# Fitting a minibinder to the sheet edge of an ATPase domain

An exposed β-strand edge poses a double chemical problem. Its backbone needs hydrogen-bond partners to replace water, while the side chains around it, here a mix of hydrophobic, aromatic and charged groups on flanking helices, need a complementary surface. The target was a histidine kinase/HSP90-like ATPase domain-containing protein from a Flavobacteriales bacterium, and the binder was a 66-residue miniprotein. All structures and outcomes here were computed, with no affinity measured.

Target sequence: MIDPEIIFDLHQNMVQEKIISAYQGEFSHQVINMMLKHAKREFERGKKDPLLVKRLYNVLVECMENILKHANNIMIDDPLIGAPEGIILMGQTEDGYLVRIGNLISAEDAAILKTQLAEVNAMDKAQLKEKYREIITNGHVSERGGAGLGLIDIAMRSGQPLKYEFHDYDKQSVFYILQVTITPNSES

Starting binder: RRPRFYFFFLSADDEDLLRELLEFARSILGEDAEEIEEERGGVEYYVVIAYDEEDNRITIVVIVLR

Backbone model:
Amino acid sequence: MIDPEIIFDLHQNMVQEKIISAYQGEFSHQVINMMLKHAKREFERGKKDPLLVKRLYNVLVECMENILKHANNIMIDDPLIGAPEGIILMGQTEDGYLVRIGNLISAEDAAILKTQLAEVNAMDKAQLKEKYREIITNGHVSERGGAGLGLIDIAMRSGQPLKYEFHDYDKQSVFYILQVTITPNSES
Amino acid sequence: RRPRFYFFFLSADDEDLLRELLEFARSILGEDAEEIEEERGGVEYYVVIAYDEEDNRITIVVIVLR
Repeated sequence: MIDPEIIFDLHQNMVQEKIISAYQGEFSHQVINMMLKHAKREFERGKKDPLLVKRLYNVLVECMENILKHANNIMIDDPLIGAPEGIILMGQTEDGYLVRIGNLISAEDAAILKTQLAEVNAMDKAQLKEKYREIITNGHVSERGGAGLGLIDIAMRSGQPLKYEFHDYDKQSVFYILQVTITPNSES
Repeated sequence: RRPRFYFFFLSADDEDLLRELLEFARSILGEDAEEIEEERGGVEYYVVIAYDEEDNRITIVVIVLR
């Protein structure tokens, strides 16, 4: 059923959007490790700013591990929602990198996540660092529905506000998309 | 019933990385996977495709050598 022209059209779209790699499917440690190895190999060859590449790598780890962990923490016991499936796109922009990651989540988790993302985007860099340190020292992760270490870490490494979308999928679920832009010379 | 689609798009800029990515594709899709090699506009495409009947799943790995 696969028309070869679909593959060529897909690649042309990837080139136009500056996509270097993408994956859609079940996230496993094997897939995550391969995507990370590929990213490391592709980005280090350019001899670009090594701090920028390190920030990208850490963001990729957090994003992909969140999909795997989210499947283990689903509040709705639905086998289709509980599977660690998602999509990740990774691209190079003019002065940095772009990561888009998406997966299906429950409507209840979407509401919680909206609040957490708004909280993180309201913090400046100093506030993010303080919040991160507070959680590590005291272990108060998500005490009142606040953002956890993963989102805070992603925000600290980004250099731009996190962009996100929520798309209704059915009565009980939402397709969540997070976009992380990683730029040089982020304000310290 | 519509099959589930798993999809990799991976770029490679040298022959060693291409070989590693092809070996990865074969390891996850099996030696029976269909392999297609095509060149368009000076770009080489390597496509590995398999259908897993048990899971009703099509997996496509596209590797582009640039």

In the starting model, the binder's first strand paired with the target's strand at I20, A22 and Q24. The binder's helix lay against the target helix spanning Q30 to R45, and its other strands covered the target's N-terminal helix. Each design changed the running best, initially the starting binder.

## 1. D13Y and R66Q

Binder loop residue D13 formed a salt bridge with target R45 but sat near the like charge of target E42. The binder's terminal R66 paired with that same glutamate. Together, the changes gave a predicted improvement in affinity over the running best, and both were carried forward.

Y13 packed against target E42 and R45, Q66 made no stable contact, and binder D14 lost its bridge to R45. Replacing a repelled carboxylate with a ring that could lie along both side chains may have outweighed the lost ion pairs, though neither change was tested alone.

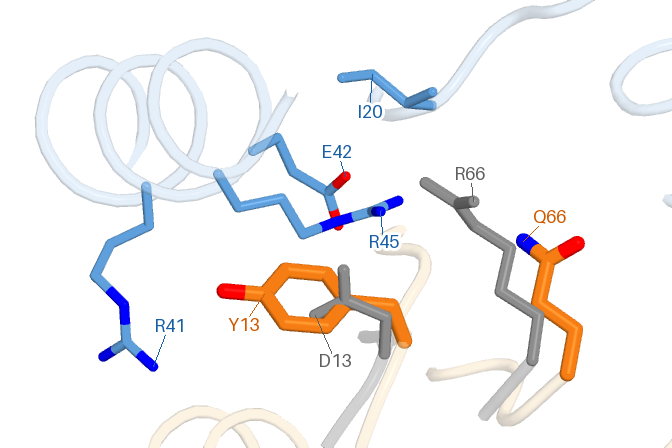
D13Y and R66Q with target I20, R41, E42 and R45, showing old side chains in gray, new ones in orange and target residues in blue. In every panel, a dashed line is a polar contact in that particular model; the discussion ignores those that don't recur across predictions.

## 2. S11N and Y45I

Binder S11, ending the first strand, hydrogen-bonded to target I20 and H38. Binder Y45, on the third strand, packed against target I7, F8 and H11 and hydrogen-bonded to H11. In this variant, the predicted interaction with the target was weakened, and the changes were dropped.

N11 kept its backbone bonds but lost serine's additional bond and packing with I20. I45 still touched F8 and H11, without the I7 contact or the hydrogen bond. A poorer fit at either position could explain the decline.

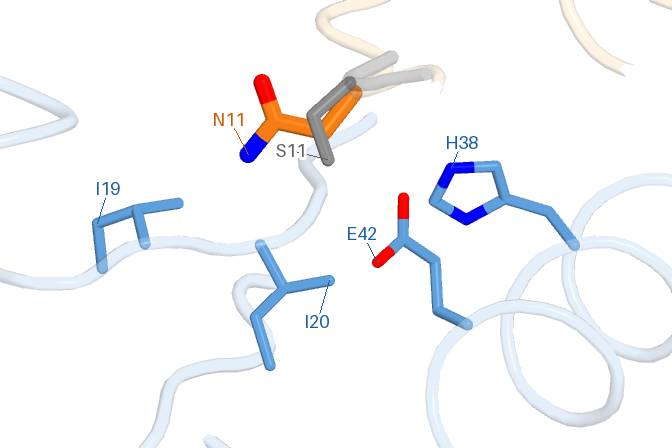
S11N with target I19, I20, H38 and E42.

## 3. F8H and S27I

Binder F8 projected from the first strand against target Y23, V31 and M35, while S27 in the binder's helix only grazed target Q30. The binder's modelled hold on the target was far weaker, and neither change was kept.

No reliable pose emerged, so the new contacts were unknown. A smaller, polar imidazole plausibly suited that hydrophobic patch poorly, although S27I could not be excluded as a cause.

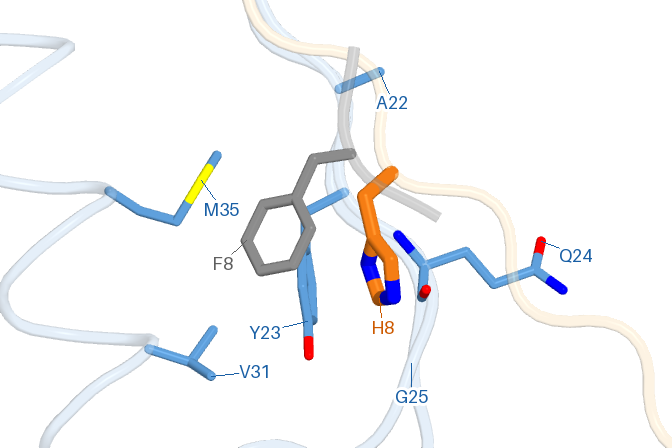
F8H with target Y23, V31, M35 and neighboring residues.

## 4. Y6Q and L17S

Binder Y6, on the first strand, lay against target G25, E26 and E85 and hydrogen-bonded to E85. L17, in the binder's helix, packed against target R41. Predicted affinity improved over the running best, and both changes were retained.

Q6 packed against and hydrogen-bonded to target Y23, while S17 only brushed R41 and E42. Binder R4 gained a salt bridge with target E26, and binder F9 traded target I20 for L10. Removing the bulky tyrosine may have opened access to E26, and serine may have suited its charged surroundings better than leucine.

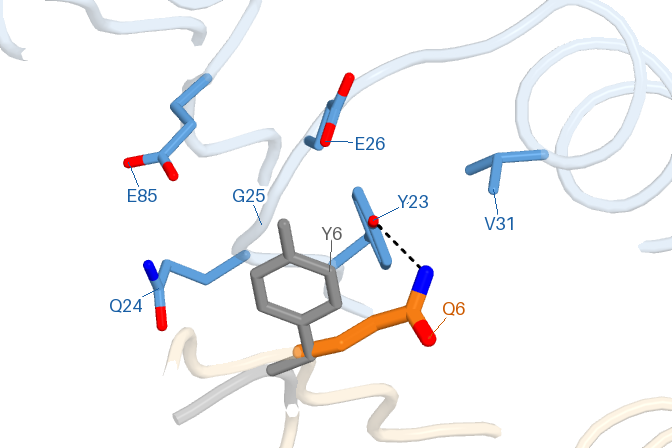
Y6Q with target Y23, G25, E26 and E85.

## 5. Q6R and F9Y

Binder Q6 hydrogen-bonded to target Y23. Binder F9, in the paired strand, packed against target L10, H11 and M14, with its backbone bonded to A22. The predicted interaction was essentially preserved, and the running best stayed.

R6 touched Y23 without the hydrogen bond. Y9 left L10, reached target I20 and S21, and hydrogen-bonded to H11. Binder Y45 meanwhile lost H11 and bonded to the backbone of target P4. Gains and losses may have cancelled.

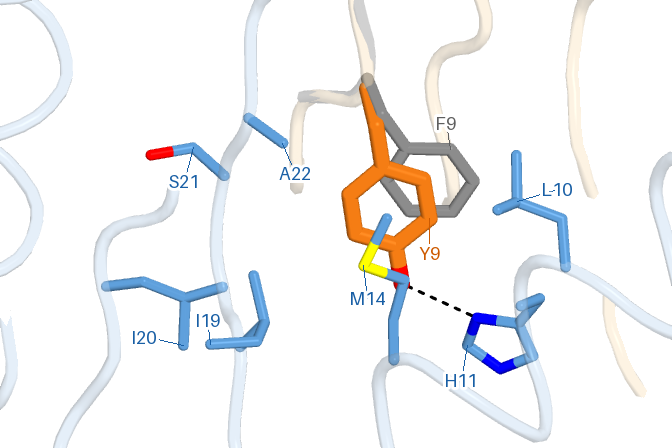
F9Y with target L10, H11, M14, I20, S21 and A22.

## 6. R4N and Y45E

Binder R4, on the first strand, paired with target E26, and binder Y45 covered target I7, F8 and H11. The binder's predicted hold was much weaker, and the changes were discarded.

N4 barely reached target E85, E45 touched only H11, and binder R40 lost its salt bridge with target E5. Likely costs were the missing ion pairs and a carboxylate in place of a ring beside hydrophobic residues.

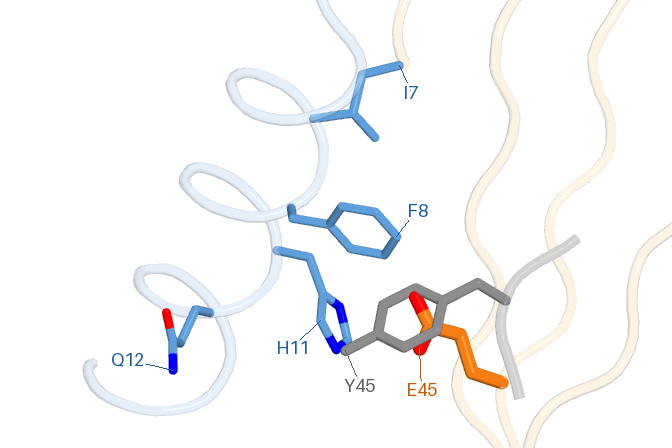
Y45E with target I7, F8, H11 and Q12.

## 7. F9Y and Y45F

Binder F9 and Y45 both touched target H11, with Y45 supplying a hydrogen bond. Moving the hydroxyl between these rings gave a predicted improvement in affinity, and this design became the running best.

Y9 hydrogen-bonded to H11 and packed against target H11, M14, I20 and S21. F45 kept target I7 and F8, and binder S17 gained a hydrogen bond to target E42. Comparison with design 5 suggested that H11 was best served by a single tyrosine, although that design also differed at binder position 6.

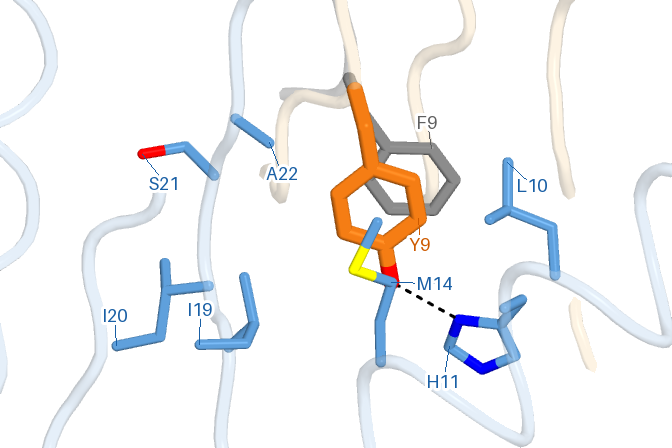
F9Y with target H11, M14, I20, S21 and surrounding residues.

## 8. Y9N and I28T

Binder Y9 spanned the target's N-terminal helix and edge strand, whereas I28, in the binder's helix, scarcely met target Q30. The predicted interaction was greatly weakened, and the changes were dropped.

The variant had no dependable pose. Asparagine was probably too short and polar to replace the ring, though I28T may also have contributed.

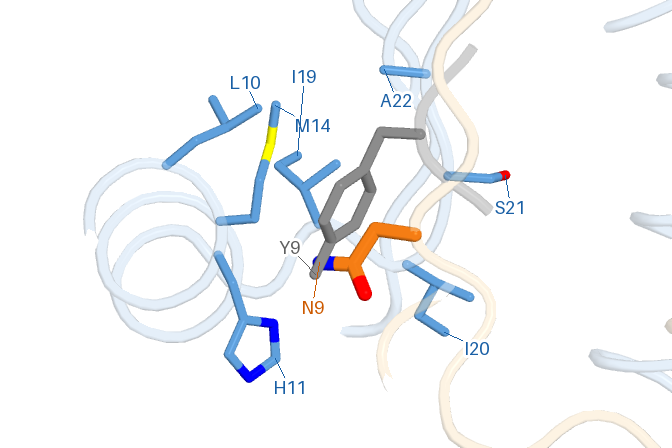
Y9N, laid onto the earlier design's pose, with target H11, M14, I20 and S21.

## 9. S11L and E38F

Binder S11 packed against and hydrogen-bonded to target I20, and E38, on the binder's second strand, touched target P4. The binder's modelled hold was about unchanged, so the running best stood.

L11 lost serine's extra bond but kept the strand pairing and I20 packing, and its backbone bonded to target H38. F38 reached target I7 as well as P4. Losses elsewhere, including binder S17's bond to target E42, may have offset the added packing.

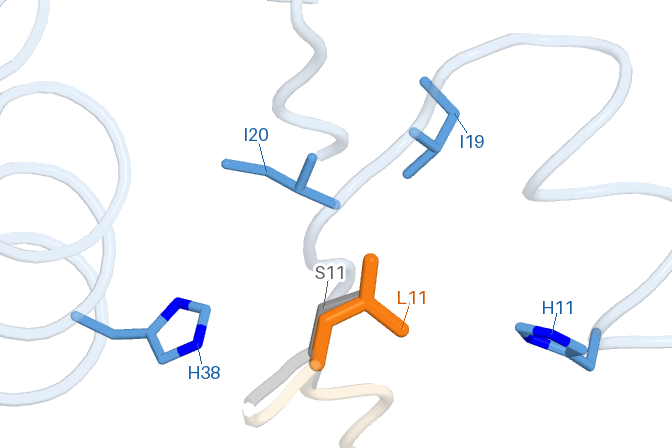
S11L with target H11, I19, I20 and H38.

## 10. L21N and E38F

L21, in the binder's helix, packed against target H38, and binder E38 touched target P4. Predicted affinity showed no real departure from the running best, and neither change was kept.

N21 only skimmed target H38 and R41, while F38 again touched P4 and I7. Binder L10 lost target M34. Either both changed positions were tolerant, or their effects balanced.

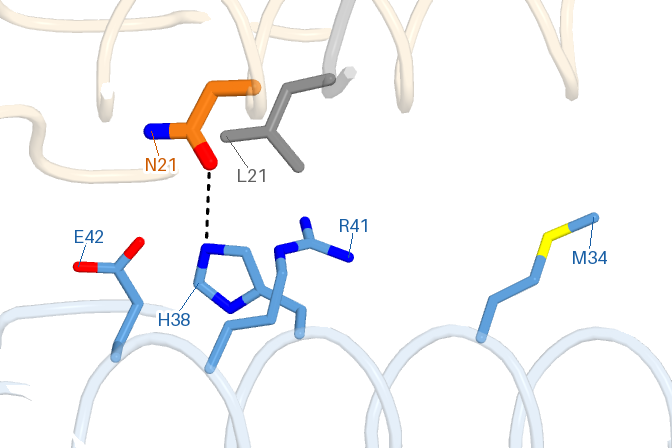
L21N with target M34, H38, R41 and E42.

## 11. Y13R and D55E

Binder Y13 rested on target E42 and R45, while binder loop residue D55 had no stable target contact. The predicted interaction was preserved, and the running best remained.

R13 formed a salt bridge with E42 and hydrogen-bonded to its backbone, and E55 remained uninvolved. Arginine and tyrosine thus seemed comparable here, perhaps because both engaged E42 without aspartate's repulsion.

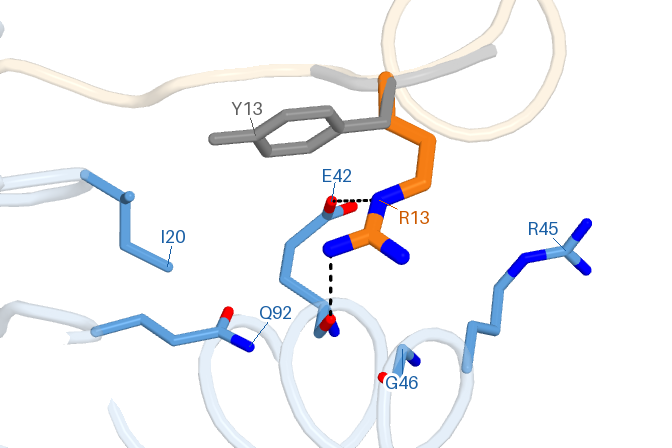
Y13R with target E42, R45 and nearby residues.

## 12. Y9L and D14N

Binder Y9 contacted target H11, M14, I20 and S21. Binder loop residue D14 by now formed salt bridges with target R41 and R45. The binder's predicted hold was far weaker, and both changes were discarded.

L9 retained only M14 and the backbone bond to target A22, and N14 made no lasting contact. Binder F8 and L10 lost target V31 and M34, respectively. Losing either the ring or the charge could have loosened the interface.

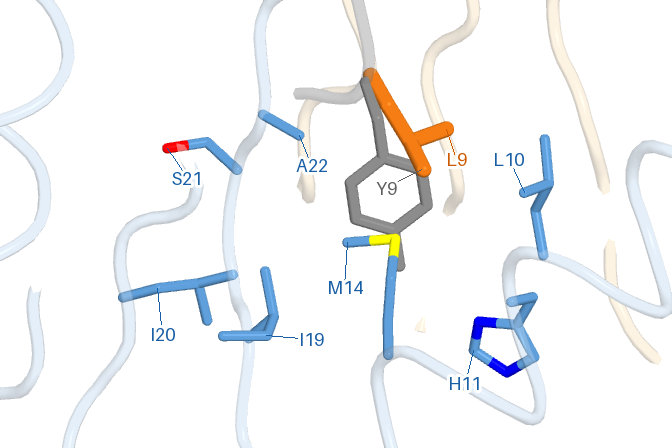
Y9L with target H11, M14, I20, S21 and A22.

## 13. F7N and Y9I

Binder F7, on the first strand, packed against target L10 and paired with the backbone of target Q24. Binder Y9 lay between target H11 and the edge strand. Predicted affinity declined steeply from the running best, which was retained.

N7 added a hydrogen bond to Q24 but lost L10. I9 touched target L10 and M14 but none of H11, I20 and S21. Both kept their backbone pairing, suggesting that it could not make up for the missing rings.

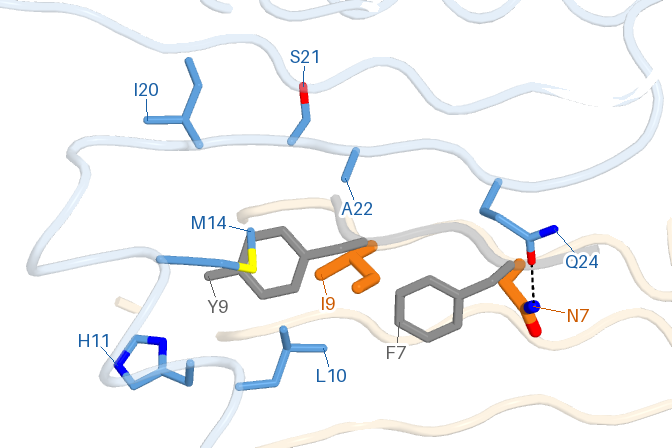
F7N and Y9I with target L10, H11, M14, I20, S21 and Q24.

## 14. D14E and R40F

Binder D14 paired with target R41 and R45. R40, on the binder's second strand, touched target P4 and F8 and formed a salt bridge with E5. The modelled interaction was preserved, and the changes were not carried forward.

E14 kept the bridges to the arginines, and F40 packed against target E5 and F8. The acid's charge seemed to matter more than its length, while ring packing may have substituted for R40's ion pair.

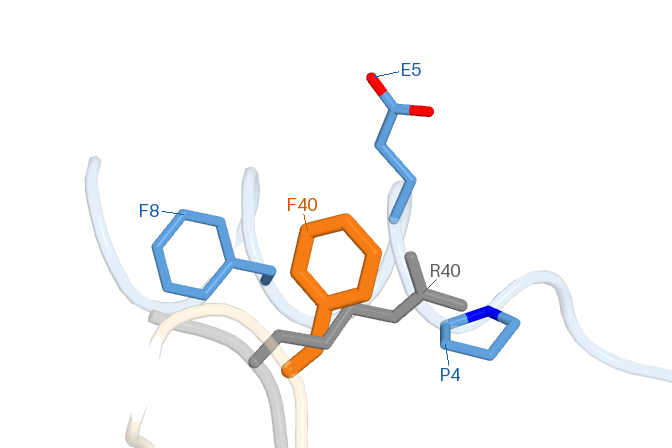
R40F with target P4, E5 and F8.

## 15. Y9L and I49F

Binder Y9 hydrogen-bonded to target H11 and packed across to I20 and S21. I49, on the binder's third strand, touched target I2. The binder's predicted hold was much weaker, and the running best stayed.

L9 packed only against target L10 and M14, and F49 shifted to target M1. Y9L had now accompanied a large decline with different partner changes, strengthening the inference that leucine could not fill the ring's space.

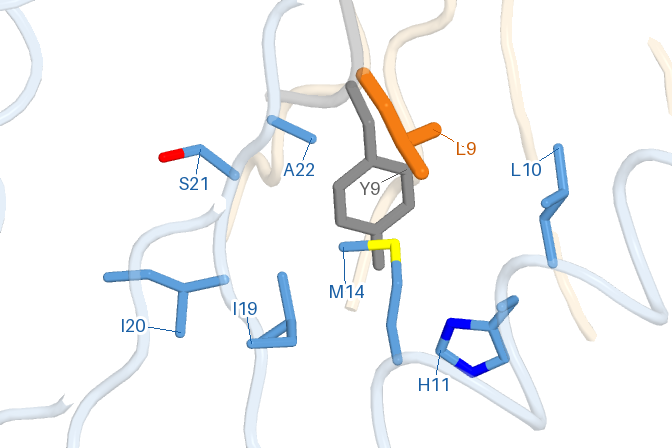
Y9L with target L10, H11, M14, I20 and S21.

## 16. L10Q and I28V

Binder L10, on the first strand, packed against target M34, M35 and H38, while binder I28 grazed target Q30. Predicted affinity fell far below the running best, and the changes were dropped.

Q10 hydrogen-bonded to target S21 but lost the helix packing, and V28 still grazed Q30. Binder F8 lost target V31, and binder S11 loosened from target I20. A polar amide beside the methionines was the likelier cause.

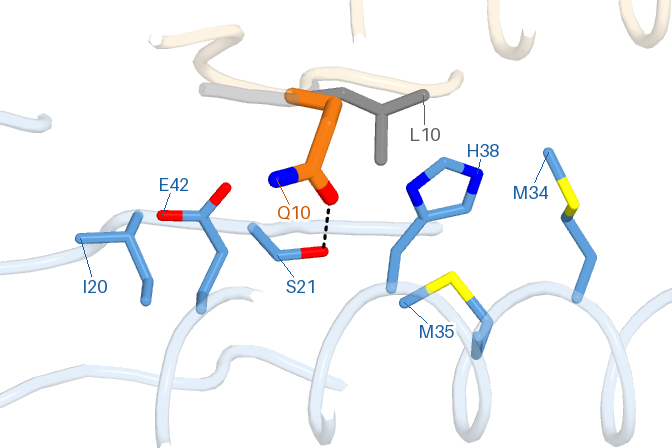
L10Q with target S21, M34, M35 and H38.

## The resulting binder

Design 7 was the best overall, carrying Y6Q, F9Y, D13Y, L17S, Y45F and R66Q. Its predicted binding was far better than the starting binder's, and its interface was modelled with confidence.

Final binder: RRPRFQFFYLSAYDEDSLRELLEFARSILGEDAEEIEEERGGVEFYVVIAYDEEDNRITIVVIVLQ

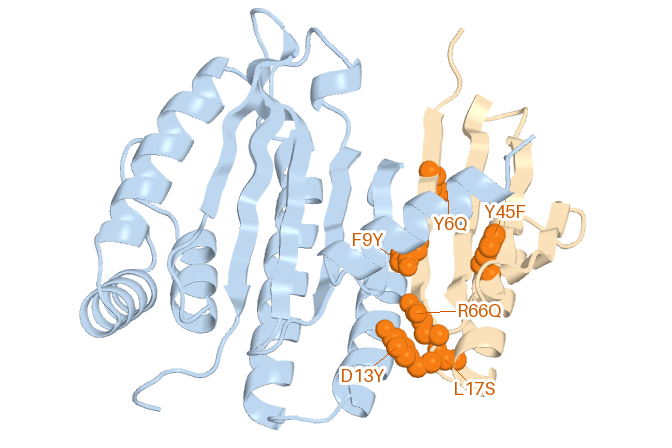
The final complex, with the target in pale blue, the binder in pale orange and side chains that differ from the start as orange spheres.

## What the target wants from a binder

The predictions favored a strand paired with target I20, A22 and Q24, with large hydrophobic side chains on both faces. On one face, binder F8 and L10 covered target Y23, V31, M34, M35 and H38. On the other, binder F7 met target L10, and position 9 called for an aromatic ring, best as a tyrosine bonded to target H11 alongside binder F45 on target I7 and F8.

Around this core, the models favored an acid at binder position 14 for target R41 and R45, tyrosine or arginine at 13 for target E42, arginine at 4 for target E26, and glutamine at 6 for target Y23. Serine at binder position 17 accompanied a predicted gain, while positions 21, 38 and 40 appeared more permissive.

The predictions argued against polar replacements for binder F7, F8 and L10, non-aromatic residues at 9 or 45, and an acid at 13. Because changes always came in pairs, these preferences remained inferences, best supported at position 9.